# Fitting an antibody to the bS18 acetyltransferase

A surface that mixes aromatic and aliphatic side chains with charges and exposed backbone poses a difficult problem: a partner must cover the nonpolar patches while compensating the polar groups it deprives of water. An antibody Fv faced such a site on [ribosomal protein bS18]-alanine N-acetyltransferase from Pseudomonadota. All structures and effects on binding described here were computed, not measured in a laboratory.

Target sequence: MRIDDIEQIMVIENSVYPHPWTRGNFLDSLYSRYETAVLRDTTYDVMGYYLVMLAVDEAHLLNITVRRDLHGKGYGRLLLDNMVAMARDKAMSSVLLEVRPSNARALAIYEHYGFSRIGQRKGYYPADGNTREDAIVMRLPI

Starting antibody: VH: DVQLQESGPSLVKPSQTLSLTCSVTGDSVRVGEWSWIRKFPGNRLEYMGYVFFMGLIDYNPSLKSRISITRDTSKNQYYLDLNSVTTEDTATYYCANGNTGYWGQGTLVTVSA VL: DIVLTQSPATLSVTPGNSVSLSCRASQSIRRYLHWYQQKSHESPRLLIKAASTLMSGIPSRFSGSGSGTDFTLSINSVETEDFGMYFCQQSEGLTRTFGGGTKLEIK

A model of the two together, with the target as the first chain:
């Protein structure tokens, strides 16, 4: 992932999520030592991406996204497989993530892929109207 | 390499708020996991909580009503506030980075009338 | 909360001898167990992650083993610089917890 990708990424991010990352969040990630990847088509347009923070023995999957028109075509699994291979190469023991309960599509994808729920963080995410949403915490042993 | 340094008062009176600062060099508090851990007399360690990427927060449930962890990205610092302290909160307080496993040197805080 | 019980509480050893430190979990934590060393007046230092993975810069005389509930930190041929406190920490649960520590001291 490069700075030049961020404009396309922001279009995708805003179209897929009710609570998208900001441009600043992506820039902060690129200036850090996060592991990132971008999936491109034959015209080099962005199809999807992931960002992972490595933390001692866990790869923390921060964001994984496929462009909305490409959902249901196996690209999410392609990104997950690539991410797991990278995490193994970096000597991580597991992949960890948080997800909103309201994101039913992501939950289904993660459970089908082999992630298990390990708990909840109460009021972890901001939500509409100054409310909070819990996070479901999931882990995939690798 | 990331380096962390705790600072703040060494003595706090019961019922007051314990406030500590962690100054970070070698990495940005905008990203990653930034934690507070304390060591009681007798060497018992307690993980207190963290502030995470995008400002997300998680606290040890035993402290959730009393604890606040915040950050100032312009100063590259993050903070611990622990309200309504008692003598049982006397401990050495450490800041730590969850990505690297590096800890600060710790600061002893005594809660005493 | 997942309880970690370290034994013995104190271990006296002559430099050059080998030792093993025990950490037992109240429920399975798989391999999500980490070992820290803390010498007097120093910061805790991560020695071993994920039960058995030695951190960069840690001498090869340190090793870790175990899974599930029973874990061991081994030091082959203890050196004078190794004396201090050793803590285990688990990351299986949402609330990270520590063992009570083992003090390694000169005999």
């Amino acid at each position: 992932m490069r700075i030049d990708d961020i404009e396309q990424i922001m279009v995708i991010e805003n179209s897929v999520y009710p609570h998208p990352w900001t441009r600043g969040n992506f820039l902060d990630s690129l200036y850090s030592r996060y592991e990132t990847a971008v999936l491109r088509d034959t015209t080099y347009d962005v199809m999807g991406y992931y960002l992972v923070m490595l933390a001692v023995d866990e790869a923390h999957l921060l964001n994984i996204t496929v462009r909305r028109d490409l959902h249901g075509k196996g690209y999410g699994r392609l990104l997950l497989d690539n991410m797991v291979a990278m995490a193994r190469d970096k000597a991580m023991s597991s992949v960890l993530l948080e997800v909103r309960p309201s994101n039913a599509r992501a939950l289904a994808i993660y459970e089908h892929y082999g992630f298990s729920r390990i708990g909840q963080r109460k009021g972890y995410y901001p939500a509409d109207g100054n409310t909070r949403e819990d996070a479901i915490v999931m882990r995939l042993p690798i | 390499d990331v380096q962390l340094q705790e600072s703040g008062p060494s003595l706090v009176k019961p019922s007051q708020t314990l406030s500590l600062t962690c100054s970070v060099t070698g990495d940005s508090v905008r990203v990653g996991e930034w934690s507070w851990i304390r060591k009681f007399p007798g060497n018992r360690l307690e993980y207190m909580g963290y502030v995470f990427f995008m400002g997300l927060i998680d606290y040890n449930p035993s402290l959730k009503s009393r604890i606040s962890i915040t950050r100032d990205t312009s100063k590259n610092q993050y903070y611990l506030d622990l309200n309504s302290v008692t003598t049982e909160d006397t401990a050495t307080y450490y800041c730590a980075n969850g990505n690297t496993g590096y800890w600060g040197q710790g600061t002893l805080v005594t809660v005493s009338a | 909360d997942i309880v970690l019980t370290q034994s013995p509480a104190t271990l006296s050893v002559t430099p050059g001898n080998s030792v093993s430190l025990s950490c037992r979990a109240s429920q399975s934590i798989r391999r999500y167990l980490h070992w820290y060393q803390q010498k007097s007046h120093e910061s805790p230092r991560l020695l071993i992650k994920a039960a058995s993975t030695l951190m960069s810069g840690i001498p090869s005389r340190f090793s870790g083993s175990g899974s599930g509930t029973d874990f061991t930190l081994s030091i082959n041929s203890v050196e004078t610089e190794d004396f201090g406190m050793y803590f285990c920490q688990q990351s299986e649960g949402l609330t990270r917890t520590f063992g009570g520590g083992t003090k390694l001291e000169i005999k």

Antibody residues carry the prefix H: (heavy chain) or L: (light chain) and are numbered sequentially along each chain. Residues without a prefix belong to the target. Each variant was made from the best design so far.

## The first loops and CDR-L3

The first variant combined H:G32I, H:T100N and L:Y32M. The backbone of H:G32 had hydrogen-bonded to Y34, H:T100 had grazed V56, and L:Y32 had rested on S94 and R139. With these mutations, the complex was predicted to be less stable, and they were dropped. H:I32 reached M53 but lost the bond to Y34, while L:M32 turned to D57 and E58. H:N99 also lost its bond to the L54 backbone. The new packing may not have repaid these losses.

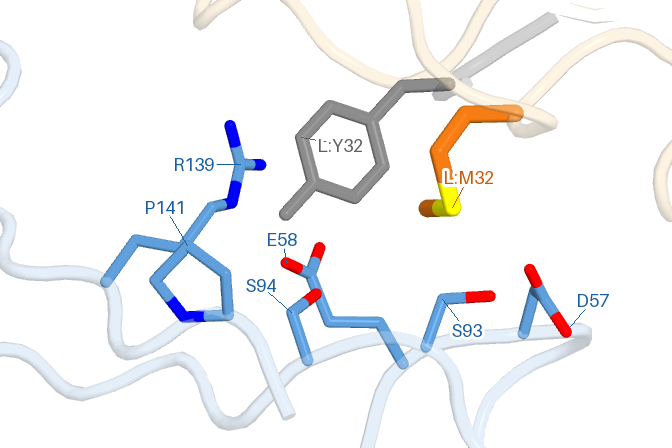
L:Y32M is shown near D57, E58, S94 and R139, with the old side chain gray, the new one orange and target residues blue. Dashes in these pictures mark polar contacts in a single prediction; only those that persist from model to model count as bonds in the text.

Next came L:Y32F, L:S91D and L:L94G. Besides the tyrosine's packing, these positions had supplied a backbone hydrogen bond from L:S91 to R139 and the contact of L:L94 with I118, G119, Q120 and V137. Judged against the starting design, this variant's modelled hold was far looser. L:F32 still met R139, but the hydrogen bond was gone and glycine left the leucine's patch uncovered. Either loss could have contributed, and the variant was discarded.

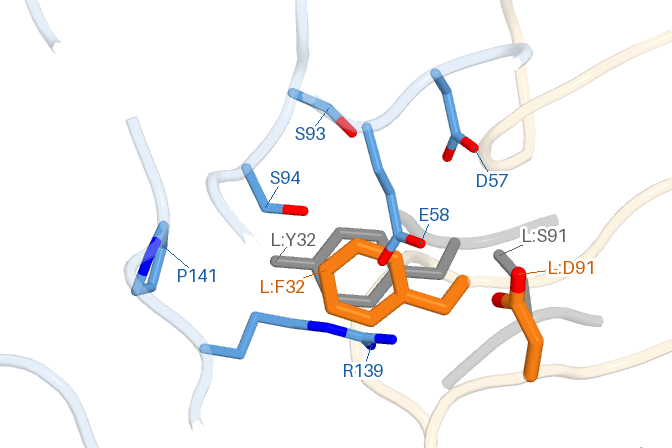
L:Y32F and L:S91D are shown with D57, E58, S94 and R139.

## CDR-H3 and the surface around R139

The antibody was then altered by H:G98S, at a glycine that only brushed A55 and V56. Its predicted grip stayed about as it was. Serine engaged those residues no more closely, which probably explained the indifference, and glycine remained.

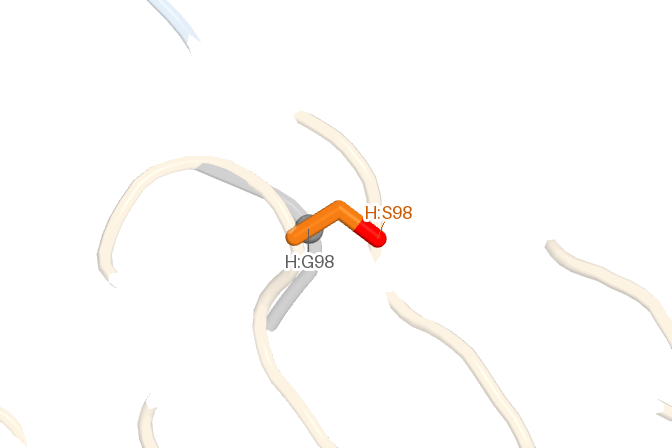
H:G98S is shown, with no target residue close enough to draw.

Another variant paired L:Y32F, at the ring lying on S94 and R139, with L:E92K, at a glutamate that held R139 by a salt bridge and a backbone hydrogen bond. Introducing them left computed affinity about the same, and neither was kept. Phenylalanine covered S93, S94 and R139, while lysine preserved the backbone bond. The tyrosine hydroxyl and the salt bridge thus seemed dispensable, suggesting that the earlier large loss had arisen in CDR-L3.

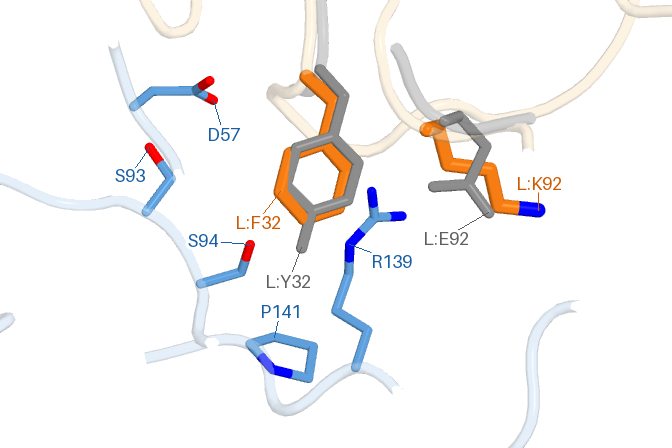
L:Y32F and L:E92K are shown with S93, S94 and R139.

## Around Y124, S93 and M53

H:L56R and H:I57V replaced a leucine lying against Y124 and Y125 and an isoleucine that skimmed Y124. Once both were in the sequence, expected affinity was essentially unchanged. Arginine met the same tyrosines, plausibly because its long stem and flat guanidinium can also lie against rings. The pair was not carried forward.

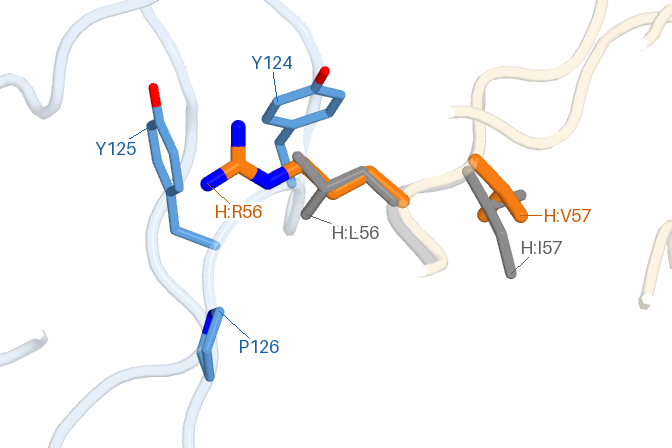
H:L56R and H:I57V are shown with Y124, Y125 and P126.

L:R31N replaced an arginine that had no lasting contact with the target. Judged against the starting design, it conferred improved predicted binding and was retained. Asparagine only grazed S93, so the contacts did not explain the gain.

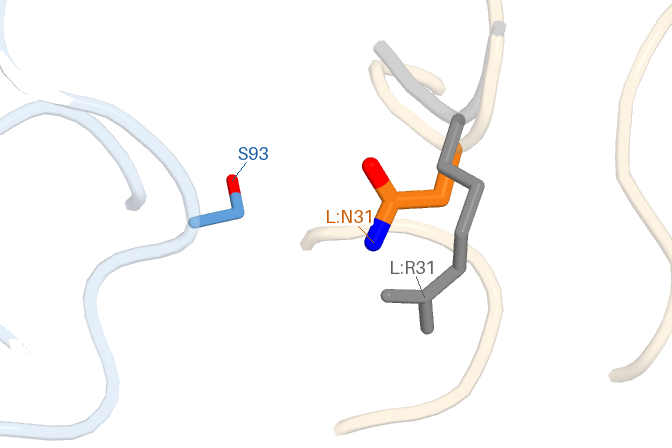
L:R31N is shown beside S93.

H:E33L was then combined with H:L56R. The glutamate had scarcely reached M53, and H:L56 had rested on Y124. With this pair, the complex was predicted to be more stable, and it became the best design so far. H:L33 settled against M53 and H:R56 spanned Y124 and Y125. Elsewhere, H:Y50 bonded to R121 and L:R96 formed a salt bridge with E58. A nonpolar neighbor probably suited methionine better than a carboxylate did, although H:E33L was never tested alone.

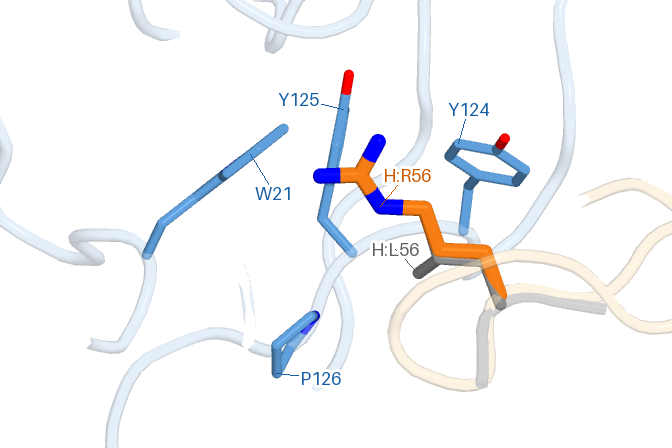
H:L56R is shown with W21, Y124, Y125 and P126.

## The stretch from W21 to Y34

H:V31A shortened a valine touching D28, S32 and Y34, while L:E92K again reversed the charge facing R139. Against the best design so far, the modelled hold was neither firmer nor looser, and the variant was set aside. Alanine retained only Y34, and lysine only the backbone bond to R139. Again the salt bridge appeared to add little.

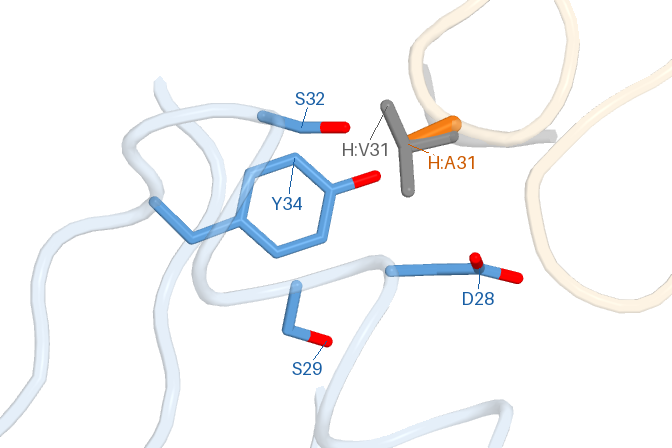
H:V31A is shown with D28, S32 and Y34.

The antibody was next altered by H:R30L and H:F53I. The arginine had leaned on D28, and the phenylalanine on W21, N25 and Y34. The predicted grip loosened, so neither was kept. H:L30 still met D28, but H:I53 no longer reached Y34, and H:D27 lost a salt bridge with R33. New hydrogen bonds from CDR-H1 apparently did not compensate.

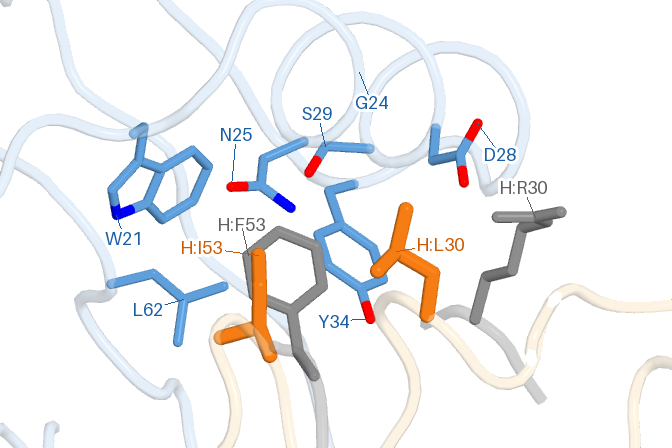
H:F53I and H:R30L are shown with W21, N25, D28 and Y34.

H:V31T, H:F53Q and H:G98F changed the valine on D28, S32 and Y34, the ring on W21, N25 and Y34, and the glycine near A55 and V56. Introducing them raised predicted affinity, and all three were carried forward. Threonine kept the valine's contacts, glutamine both touched and hydrogen-bonded to Y34, and H:F98 remained at the margin. CDR-H2 also gained backbone bonds from H:G55 to R132 and from H:I57 to Y124, while H:Y50 exchanged its bond to R121 for packing against Y124. Better seating of this loop was a plausible cause, but no single mutation could be credited.

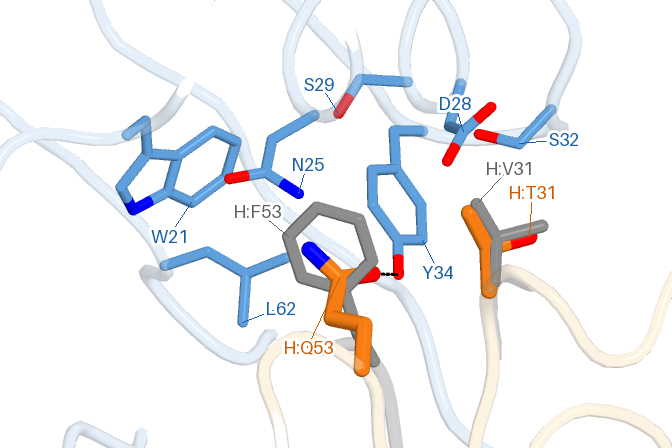
H:V31T and H:F53Q are shown with W21, N25, D28, S32 and Y34.

## The antibody's aromatic residues and the CDR-H1 rim

L:Y32P and L:R96S replaced the ring over S93, S94 and R139 and the arginine paired with E58. Once they were in the sequence, computed affinity was lower, and they were dropped. Proline merely brushed D57, and serine made no lasting contact. Lost packing, lost charge pairing or proline's constraint on the loop could each have mattered.

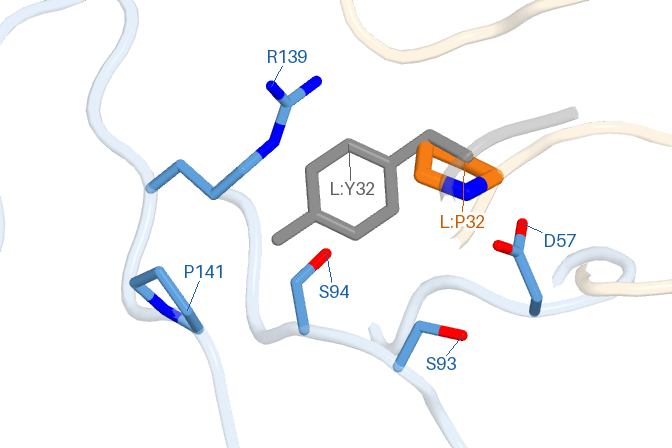
L:Y32P is shown with D57, S93, S94 and R139.

H:F52E exchanged a ring lying on M53 and L62 for a carboxylate. Judged against the best design so far, it conferred diminished predicted binding and was not kept. Glutamate left both residues and only skimmed Y124, and the CDR-H2 backbone bonds to R132 and Y124 disappeared. This single mutation suggested that the ring both covered a nonpolar patch and positioned its loop.

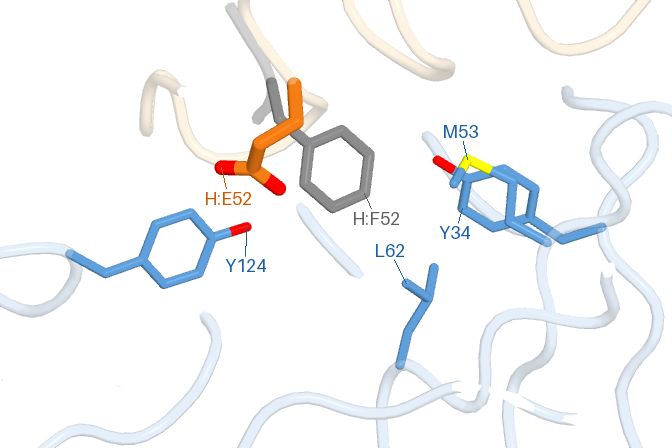
H:F52E is shown with Y34, M53, L62 and Y124.

H:G26V added a side chain where glycine had faintly touched R33. With it, the complex was expected to be about as stable as before, and glycine stayed. Valine found no steady partner; H:D27 lost its salt bridge with R33 while H:T31 gained a bond to S32. This rim seemed to tolerate small rearrangements.

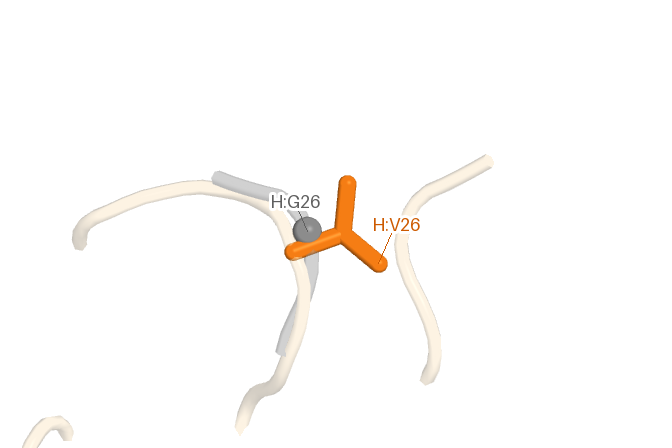
H:G26V is shown, with no target residue near enough to appear.

H:Y50E, L:Y32E and L:E92Y changed, respectively, the ring on Y124, the ring on S93, S94 and R139, and the glutamate bound to R139. Against the best design so far, the modelled hold was far looser, and the variant was discarded. The antibody shifted on the target, none of the new residues made steady contact, and H:N99 lost its backbone bond to V56. Replacing rings with charges in both chains may have removed the supports for the original orientation.

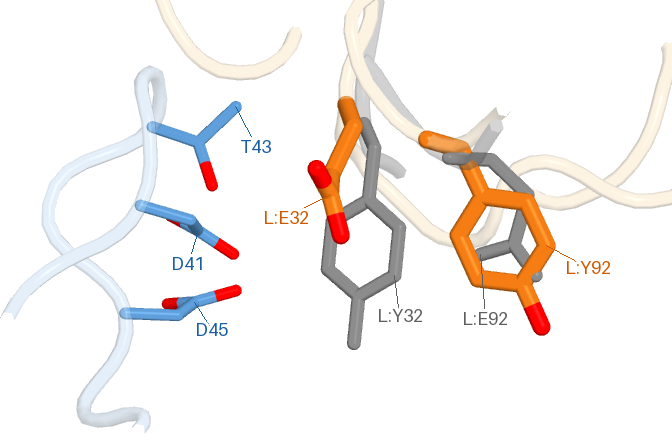
L:Y32E and L:E92Y are shown with D41, T43 and D45, with the old antibody laid onto the new pose.

The antibody was also altered by H:R30G and H:F52I, at the arginine against D28 and the ring on M53 and L62. Its predicted grip was thereby loosened, and the pair was dropped. Glycine gave up D28, and isoleucine only grazed M53, L62 and Y124. Nonpolar character without the ring's reach may have been insufficient, though the lost arginine could have shared the blame.

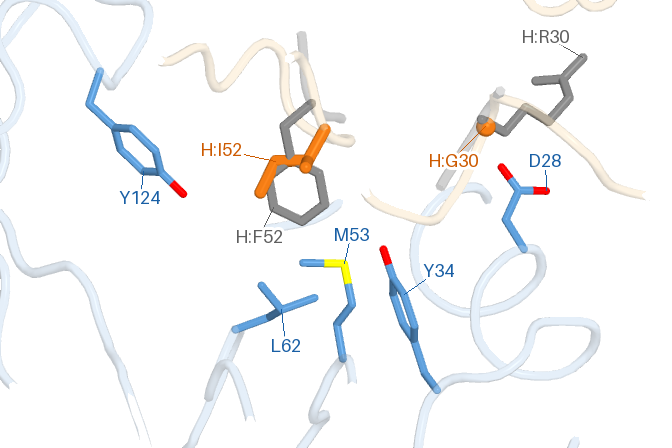
H:F52I and H:R30G are shown with D28, M53, L62 and Y124.

## The turn at V56 and D57

L:K49A truncated a framework lysine that bonded to the V56 backbone and lay against V56 and D57. Introducing it left predicted affinity about level, and lysine was retained. Alanine kept only a faint touch on V56. The lysine's contacts may have done little more than repay the cost of removing its water.

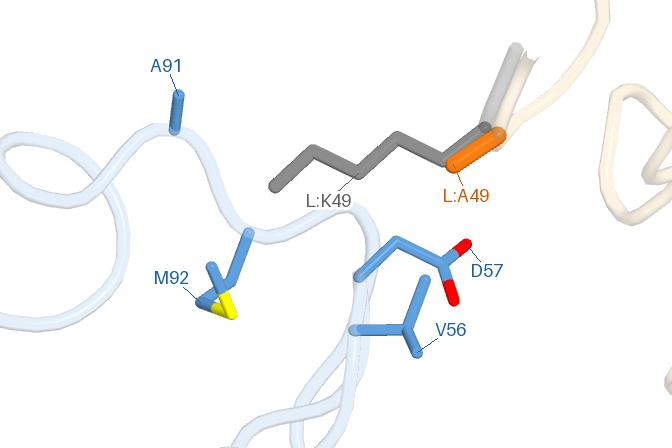
L:K49A is shown with V56, D57, A91 and M92.

L:S91R replaced the serine whose backbone bonded to R139. Once it was in the sequence, expected affinity was about unchanged, so it was not adopted. Arginine preserved that bond, added one to the A55 backbone and formed salt bridges with D57 and E58. The costs of desolvating the charges and fixing a flexible side chain may have cancelled these gains.

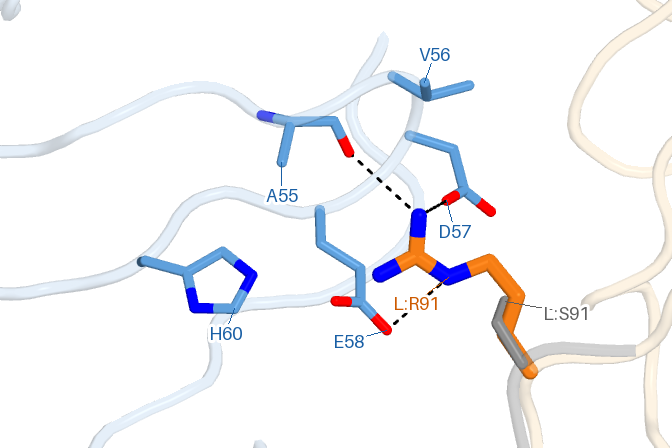
L:S91R is shown with A55, D57 and E58.

## The whole interface

The best design overall carried H:V31T, H:E33L, H:F53Q, H:L56R, H:G98F and L:R31N. It was predicted to bind far better than the start, and its interface was modelled with confidence.

Final antibody: VH: DVQLQESGPSLVKPSQTLSLTCSVTGDSVRTGLWSWIRKFPGNRLEYMGYVFQMGRIDYNPSLKSRISITRDTSKNQYYLDLNSVTTEDTATYYCANFNTGYWGQGTLVTVSA VL: DIVLTQSPATLSVTPGNSVSLSCRASQSIRNYLHWYQQKSHESPRLLIKAASTLMSGIPSRFSGSGSGTDFTLSINSVETEDFGMYFCQQSEGLTRTFGGGTKLEIK

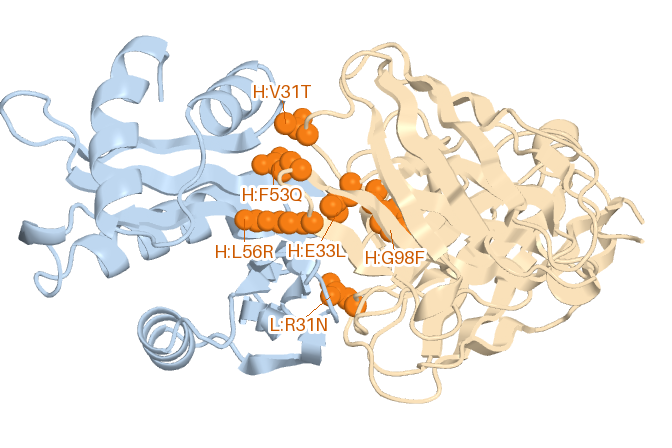
The final complex is shown with the target pale blue, the antibody pale orange and side chains that differ from the start as orange spheres.

The predictions favored nonpolar cover for M53 and L62, supplied by H:F52 with H:L33 alongside, and an aromatic ring at L:32 against S94 and R139. The favored design also placed a hydrogen-bonding glutamine at H:53 beside Y34, H:Y50 and H:R56 against Y124, and a leucine at L:94 over I118 and V137. Backbone hydrogen bonds tied CDR-H2 to Y124 and R132, H:N99 to V56, and CDR-L3 to R139. At L:31, asparagine was preferred to arginine for reasons the contacts did not reveal.

The predictions disfavored an acid at H:52, as well as combinations that removed the rings at H:50, H:52 or L:32 or stripped CDR-L3 of its contacts. Salt bridges were a poor guide, since neither losing the one at L:92 nor adding others at L:91 appreciably changed computed binding.